ClpS, the adapter protein of the ATP-dependent Clp protease, here from the cyanobacterium Hyella patelloides, hands certain substrate proteins to that protease. The binder is a 63-residue minibinder, and its job is to hold one helical face of ClpS.

Target sequence: MTLGTSIAKKSSTSTIRKPAPRYKVLLHNDDFNSMEYVVETLMKTVSGMTQPQAVNIMMETHNSGVGLVITCALEHAEFYCETLCNHGLTSTIEPDE

That face poses a mixed chemical problem. Its middle is greasy, with M35, V39, V55, M58 and M59, and P52 lies nearby. Around these sit polar or charged residues: E36, Q51, N56, E60, H62 and N63. A binder has to cover the greasy part with matching side chains while giving the polar groups suitable partners.

Starting design: SEEERRRNEEGLEIMSRFAKILKTPEDVEEVVRILEKYRGGPIPPELVERFRRLHREAQEAAQ

The predicted pose of the binder on its target:
């Protein structure tokens, strides 16, 4: 229709309206906390997490050194990470991309 | 085999720890499946039955 293509040869991506990025909440293995404490703390931190789900995350963390707790919006990820750390666990977040 | 014996001992230790905190027999069965996933094979039925017993005993002791 129009010749706007001459301006559009810049393929720069605008960041003005991006979908809300998702973040992985990670749990890291440690030798200080019992398996039972890890499971209990995960369930208290993440609403709706079942005991088998928490066991699975704990086992992944034990076996692989790192386990995925949940993927969520940044604000929730920061809250989960901080809460896990306040309970003596080692947690980080990273973008899900 | 010795590898299998070592895996069974590790599995029983883990199951003994969780017997105190699991709430239901259904959760016990799901944890068995999770442990089998991470060990790479089935848990012998006699060990699964021992886990079920430990869970019942732990539940009774908590009452």

In this design, helix 1 of the binder places I14, F18 and I21 on the greasy side chains, and helix 2 adds I34, L35 and Y38. The loop between them runs past the target's Q51. Each step below changes a few binder residues in the best design so far, called the baseline. All of the structures and binding effects described here were calculated; none was measured in an experiment.

## Step 1: L22I + K23R + I43V

All three changes are in loops. In the baseline, L22 packs against the target's Q51, and K23 packs there too while its backbone hydrogen-bonds to Q51. I43 has no steady contact with the target. Predicted binding is much weaker, and the baseline stays as it was. The model no longer settles on a reliable placement for the binder, so no new contacts can be read. The changes are all conservative in size and polarity, and nothing in the contacts explains so large a loss.

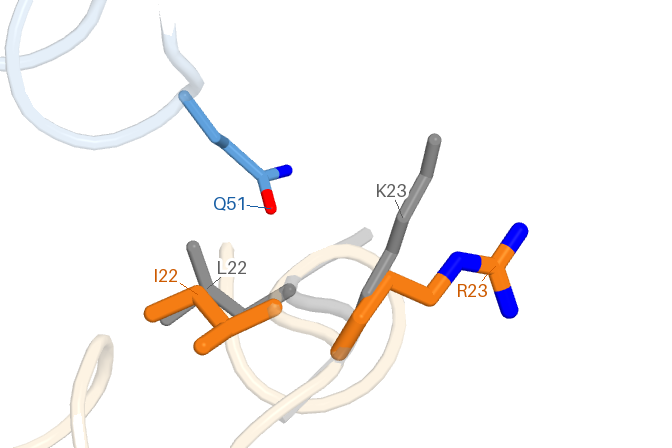
Close-up of L22I and K23R near the target's Q51, with old side chains gray, new ones orange and target residues blue. Each close-up shows one of several predicted models, with close polar atoms joined by dashes; some don't hold up in repeat predictions, and the text doesn't count them.

## Step 2: R17K + E30L + L35M

R17 on helix 1 lies against the target's E36. On helix 2, E30 touches P52 and L35 packs on M59. The changes keep a positive charge at 17, replace a negative charge with a greasy side chain at 30, and swap one greasy residue for another at 35. By the model, this variant is far less likely to bind, so it is dropped. Its placement is uncertain as well. With three contact residues altered together, the cause can't be assigned to any one of them.

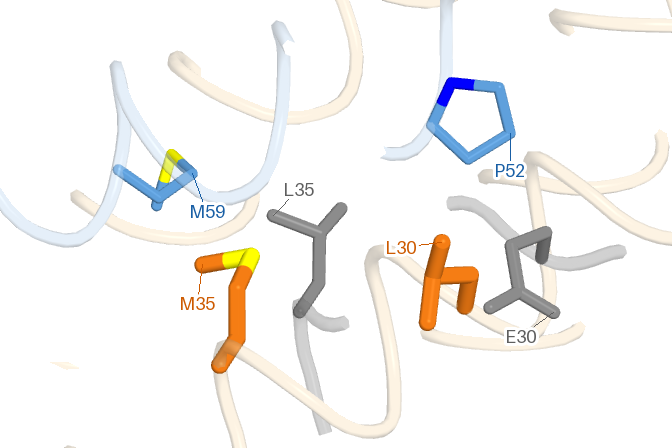
Close-up of E30L and L35M, with the target's P52 and M59.

## Step 3: L22I + L54E

L22 again becomes isoleucine, this time alongside a change on helix 3, where L54 has no steady contact with the target. Computed binding goes down by a wide margin, and the baseline is kept. I22 now makes only slight contact with Q51, while F18 gains contact with E36 and loses V55. Losing a greasy neighbor for F18 may contribute, though the effect of L54E can't be separated out.

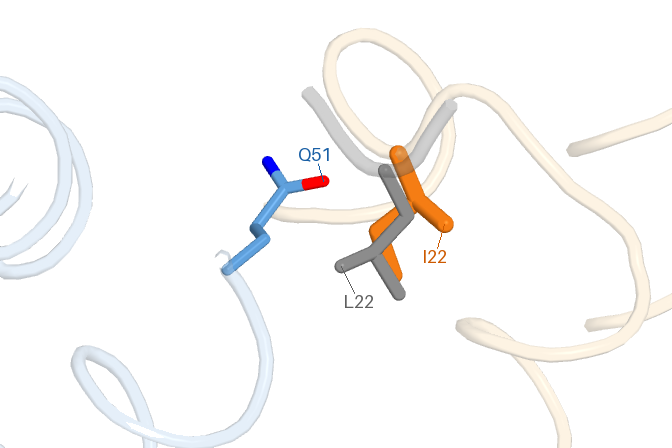
Close-up of L22I beside the target's Q51.

## Step 4: F18N + K20R + K37T

F18 is at the center of the interface, packed on the target's M35, V39, V55 and M58. K37 hydrogen-bonds to N56, and K20 touches nothing steadily. The combination is predicted to be strongly deleterious and is not carried forward. No trustworthy placement emerges. A likely reason is that asparagine is small and polar, a poor match for four greasy side chains, although K37T also puts a hydrogen bond at risk.

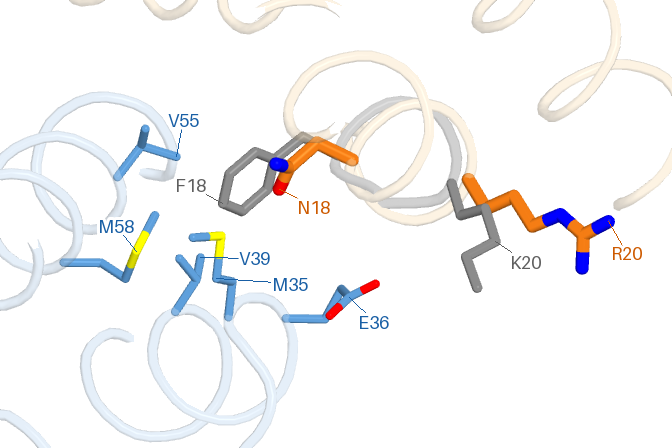
Close-up of F18N and K20R, with the variant laid onto the earlier design's pose, near the target's M35, E36, V39, V55 and M58.

## Step 5: K23R + L54E

K23 packs on the target's Q51 and hydrogen-bonds to it through its backbone; L54 has no steady contact. One change trades a positive charge for another, and the other puts a negative charge on helix 3. Together they are predicted to strengthen binding, and both enter the baseline. R23 keeps both of K23's interactions with Q51, and E54 still touches nothing steadily. The contacts therefore don't explain the gain.

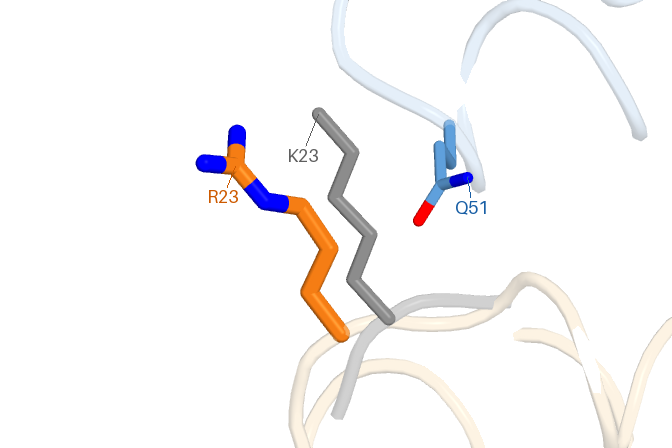
Close-up of K23R beside the target's Q51.

## Step 6: G11I + L22I + I43V

Here G11 on helix 1, which has no steady contact, gains a large greasy side chain. L22, packed on the target's Q51, becomes isoleucine, and I43, which is not in contact, becomes valine. Predicted binding is far weaker than the baseline's, so none of the three is kept. I11 finds no steady partner, I22 has only a light touch on Q51, and V43 remains out of contact. The weaker packing at 22 may matter, but it seems a small loss for so large a drop.

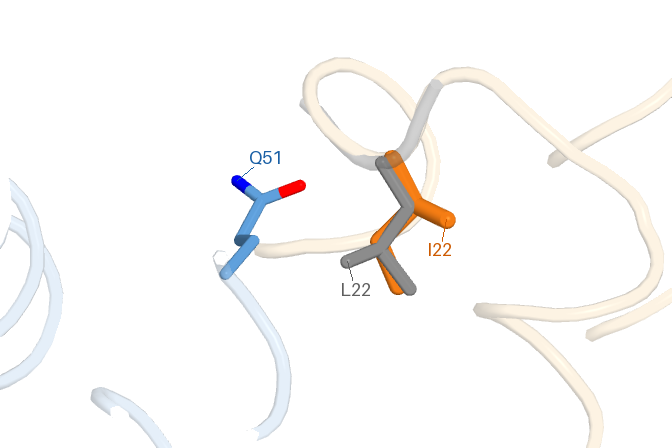
Close-up of L22I beside the target's Q51.

## Step 7: L22I + R39Y + I43V

L22I and I43V return, now with R39Y on helix 2. R39 has no steady contact in the baseline. The set is predicted to be highly deleterious, and the baseline does not move. Y39 does pack on the target's M59, as a greasy aromatic ring might, while I22 again has only a faint contact with Q51. An added contact is evidently no guarantee of better predicted binding, and the contacts leave the loss unexplained.

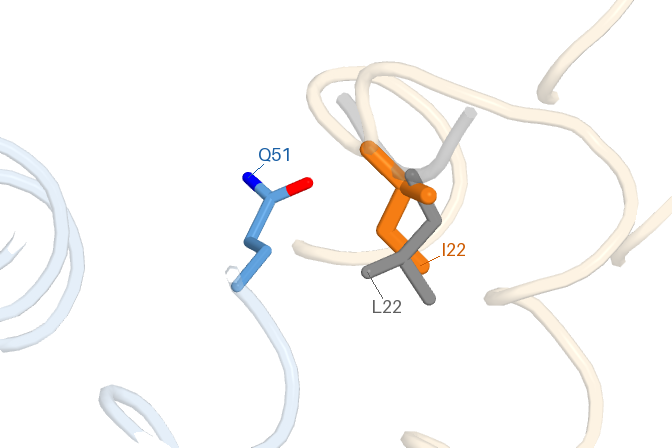
Close-up of L22I beside the target's Q51.

## Step 8: G11I + L22I + T24N

This step repeats two of the changes in step 6 but replaces I43V with T24N. T24 is a loop residue with no steady target contact. Computed binding goes up, and all three changes join the baseline. I11 now lightly touches the target's M59, and I22 still has only a slight contact with Q51. Elsewhere, E10 gains H62, I21 gains E36 and V31 gains P52, while I34 loses M59. These added contacts may account for the gain. N24 itself touches nothing steadily, so its part is unclear.

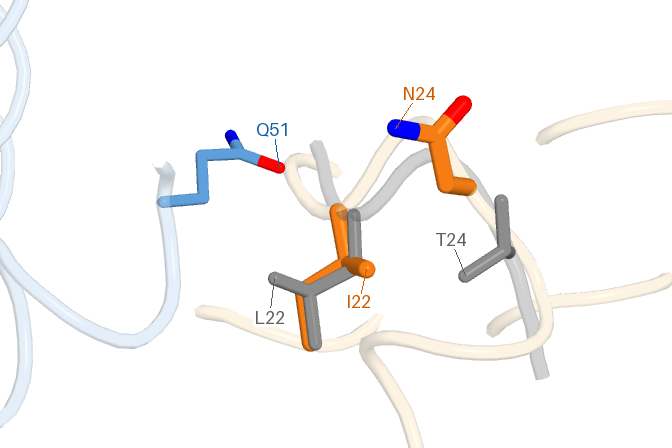
Close-up of L22I and T24N near the target's Q51.

## Step 9: R17Y + F18M + R23K

In the current baseline, R17 forms a salt bridge with the target's E36, F18 packs on M35, E36, V39, V55 and M58, and R23 hydrogen-bonds to Q51 through its backbone. By the model, the triple change is much less likely to bind, and it is set aside. The binder shifts on the target. Y17 hardly meets E36, M18 keeps only V55, K23 loses its backbone hydrogen bond, and Y38 loses one to the backbone of E60. Tyrosine has no positive charge to pair with E36, which probably contributes.

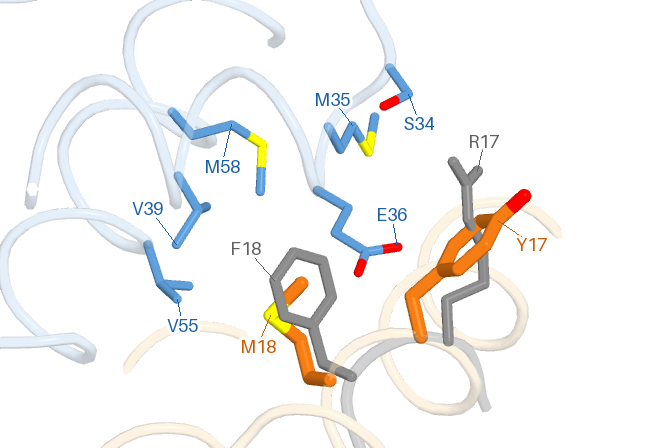
Close-up of R17Y and F18M, with the target's S34, M35, E36, V39, V55 and M58.

## Step 10: I14F + Y38Q

I14 packs on the target's M35 and M59. Y38 packs on M59, E60 and N63, and its side chain hydrogen-bonds to N56 and to the backbone of N56 and E60. Changing both is predicted to weaken binding greatly, and the baseline stands. F14 now reaches M35, V55 and M58, but Q38 keeps only a hydrogen bond to N56. E10 loses H62, and K37 loses N56. The likeliest reason is the loss of Y38's aromatic ring, since glutamine has no comparable greasy surface for M59.

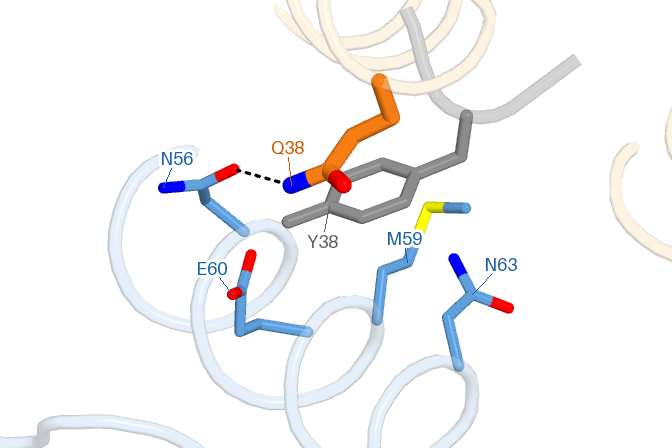
Close-up of Y38Q among the target's N56, M59, E60 and N63.

## Step 11: R23V + Y38W

This time position 38 keeps an aromatic ring, but a larger one, and the loop's R23 loses its charge. R23's known contact is a backbone hydrogen bond to the target's Q51. Predicted binding is weaker, and neither change is retained. V23 keeps that backbone bond. W38 still packs on M59, E60 and N63 and bonds to N56, and its backbone gains a bond to N63, but the side chain's bonds to the backbone of N56 and E60 are gone. F18 also loses E36. Tryptophan's extra bulk may fit less well here.

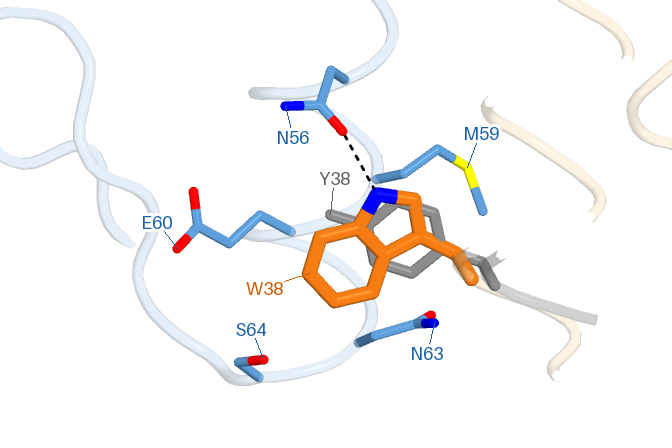
Close-up of Y38W, with the target's N56, M59, E60, N63 and S64.

## Step 12: E10D + I21L

E10 packs on the target's H62 and hydrogen-bonds to it. I21 packs on E36, and its backbone bonds to Q51. Both changes are mild: aspartate is a shorter acid, and leucine is an isomer of isoleucine. The pair is predicted to be deleterious, so the baseline is unchanged. Every one of these contacts survives, which leaves the loss without a visible cause.

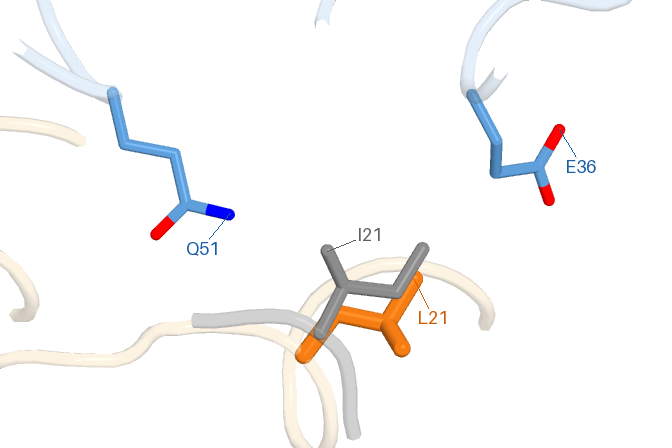
Close-up of I21L, with the target's E36 and Q51.

## Step 13: I34M + Y38I

I34 packs on the target's P52 and N56, and Y38 has the packing and hydrogen bonds described in step 10. Both become other greasy residues. Computed binding falls sharply, and the design is rejected. The model gives no dependable placement. Isoleucine is greasy but lacks an aromatic ring, which could be part of the problem; I34M may share the blame.

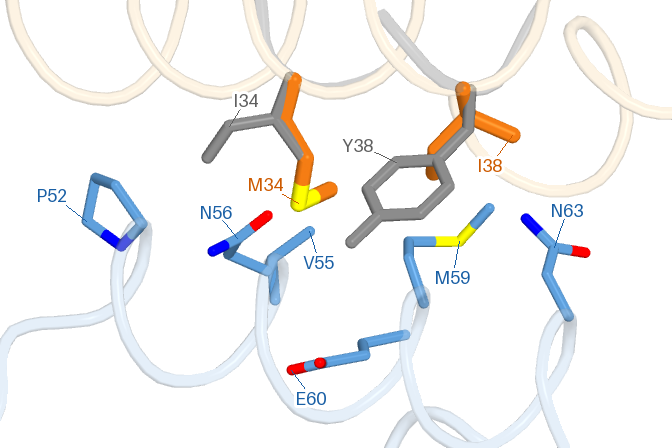
Close-up of I34M and Y38I, with the variant laid onto the earlier design's pose, near the target's P52, V55, N56, M59, E60 and N63.

## Step 14: F18N + E30K + L35Q

F18 packs on the target's M35, E36, V39, V55 and M58, E30 on P52, and L35 on M59. The changes make two greasy positions polar and reverse the charge at 30. The model predicts much weaker binding, and the baseline carries on. Once more the binder's placement can't be trusted. Putting polar side chains against a greasy surface is the probable reason, without showing which change costs more.

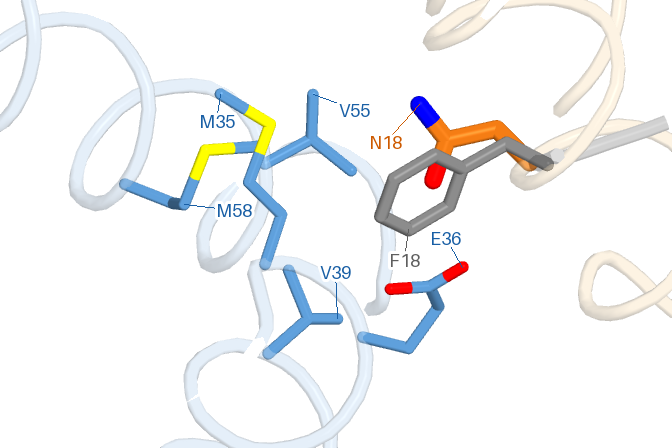
Close-up of F18N, with the variant laid onto the earlier design's pose, near the target's M35, E36, V39, V55 and M58.

## Step 15: R17H + F18W + K37R

R17 pairs with the target's E36, F18 fills the greasy center, and K37 hydrogen-bonds to N56. The replacements are a smaller ring-bearing residue, a larger aromatic and another positive charge. This set is far less likely to bind, by the model, and is discarded. The binder takes up a different pose: W18 meets N56, M59, E60 and N63, R37 forms a salt bridge with E36, and H17 only grazes N56. Tryptophan may be too bulky for F18's original place.

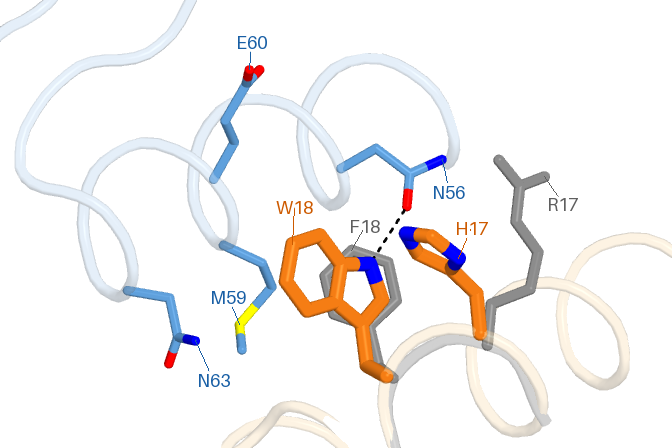
Close-up of R17H and F18W, with the old binder laid onto the new pose, near the target's N56, M59, E60 and N63.

## Step 16: R17K + E30P + L35W

R17 has its salt bridge to the target's E36, E30 its contact with P52, and L35 its packing on M59. Lysine keeps the charge at 17, proline enters helix 2, and tryptophan enlarges position 35. The combination is predicted to weaken binding severely, so the baseline remains. No firm placement results. Proline tends to disrupt helices, a plausible reason here, but the other two changes may also do harm.

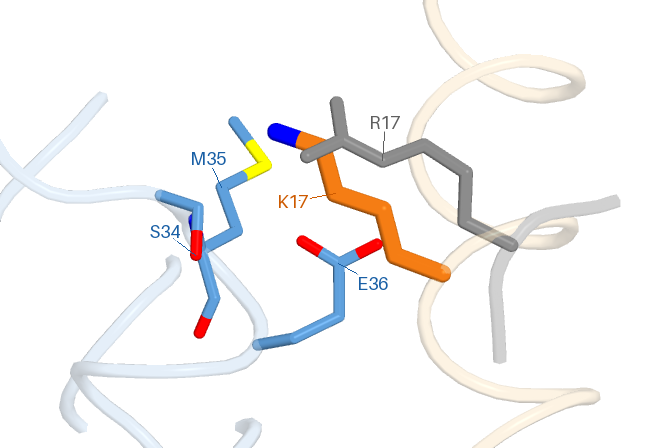
Close-up of R17K, with the variant laid onto the earlier design's pose, near the target's S34, M35 and E36.

## Step 17: L35F + Y38F + I43V

L35 packs on the target's M59. Y38 packs on M59, E60 and N63 and makes side-chain hydrogen bonds to N56 and to the backbone of N56 and E60. I43 is out of contact. Predicted binding is stronger, and all three changes are carried forward. F35 touches V55 as well as M59. F38 keeps its packing but, without a hydroxyl, gives up the hydrogen bonds; E10 also loses H62. The larger greasy surface at 35 probably helps to offset those losses.

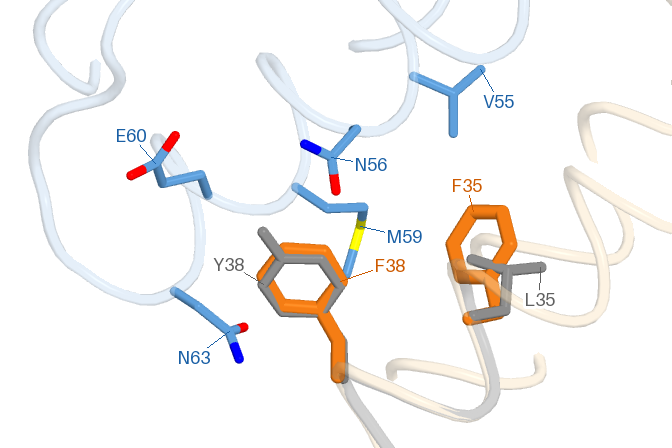
Close-up of L35F and Y38F, with the target's V55, N56, M59, E60 and N63.

## Step 18: I14Q + R23K

I14 packs on the target's M35 and M59, and R23 holds Q51 through its backbone. The changes put a polar side chain at 14 and swap one positive charge for another at 23. Predicted binding is much weaker, and the baseline is retained. Q14 keeps M35 but loses M59, K23 keeps its backbone bond, and I34 gains V55. Glutamine's polarity suits the two methionines poorly, a likely reason for the drop.

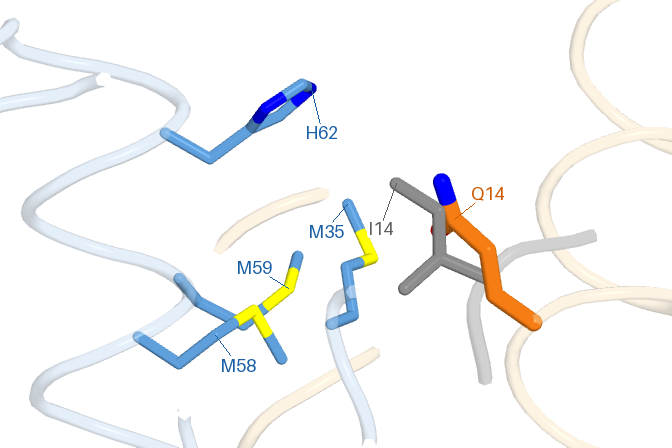
Close-up of I14Q, with the target's M35, M58, M59 and H62.

## The best design

The best design is the one reached in step 17. It combines K23R and L54E from step 5, G11I, L22I and T24N from step 8, and L35F, Y38F and I43V from step 17. Its predicted binding is far stronger than the starting design's.

Final design: SEEERRRNEEILEIMSRFAKIIRNPEDVEEVVRIFEKFRGGPVPPELVERFRREHREAQEAAQ

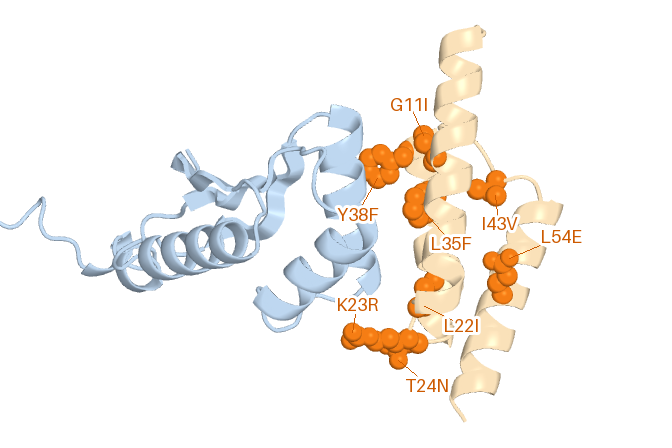
The whole final complex, with the target pale blue, the binder pale orange, and the side chains that differ from the start shown as orange spheres.

## What this target wants from a binder

The predictions favor a greasy core built from both helices. F18 is its center, touching the target's M35, E36, V39, V55 and M58; asparagine, methionine and tryptophan there all came in sets that lost badly. I14 suits M35 and M59, and neither phenylalanine nor glutamine improved on it in company. On helix 2, phenylalanine is favored at 35 and 38, where it covers M59 and its neighbors. At 38, the packing seems to matter more than the tyrosine's hydrogen bonds. I34 adds contact with P52 and N56.

Around that core, the predictions favor arginine at 17, paired with E36, and K37 bonded to N56. At 21 and 23, the backbone bonds to Q51 are worth preserving. Polar side chains in the greasy center, and proline in helix 2, look best avoided.

These lessons keep some doubt, because every step changed at least two residues. L22I appears in both losing and winning sets, as does I43V, so a change's predicted effect may depend on its companions. Nor do contacts tell the whole story: some sets lost while keeping theirs, and one won with no visible change in them.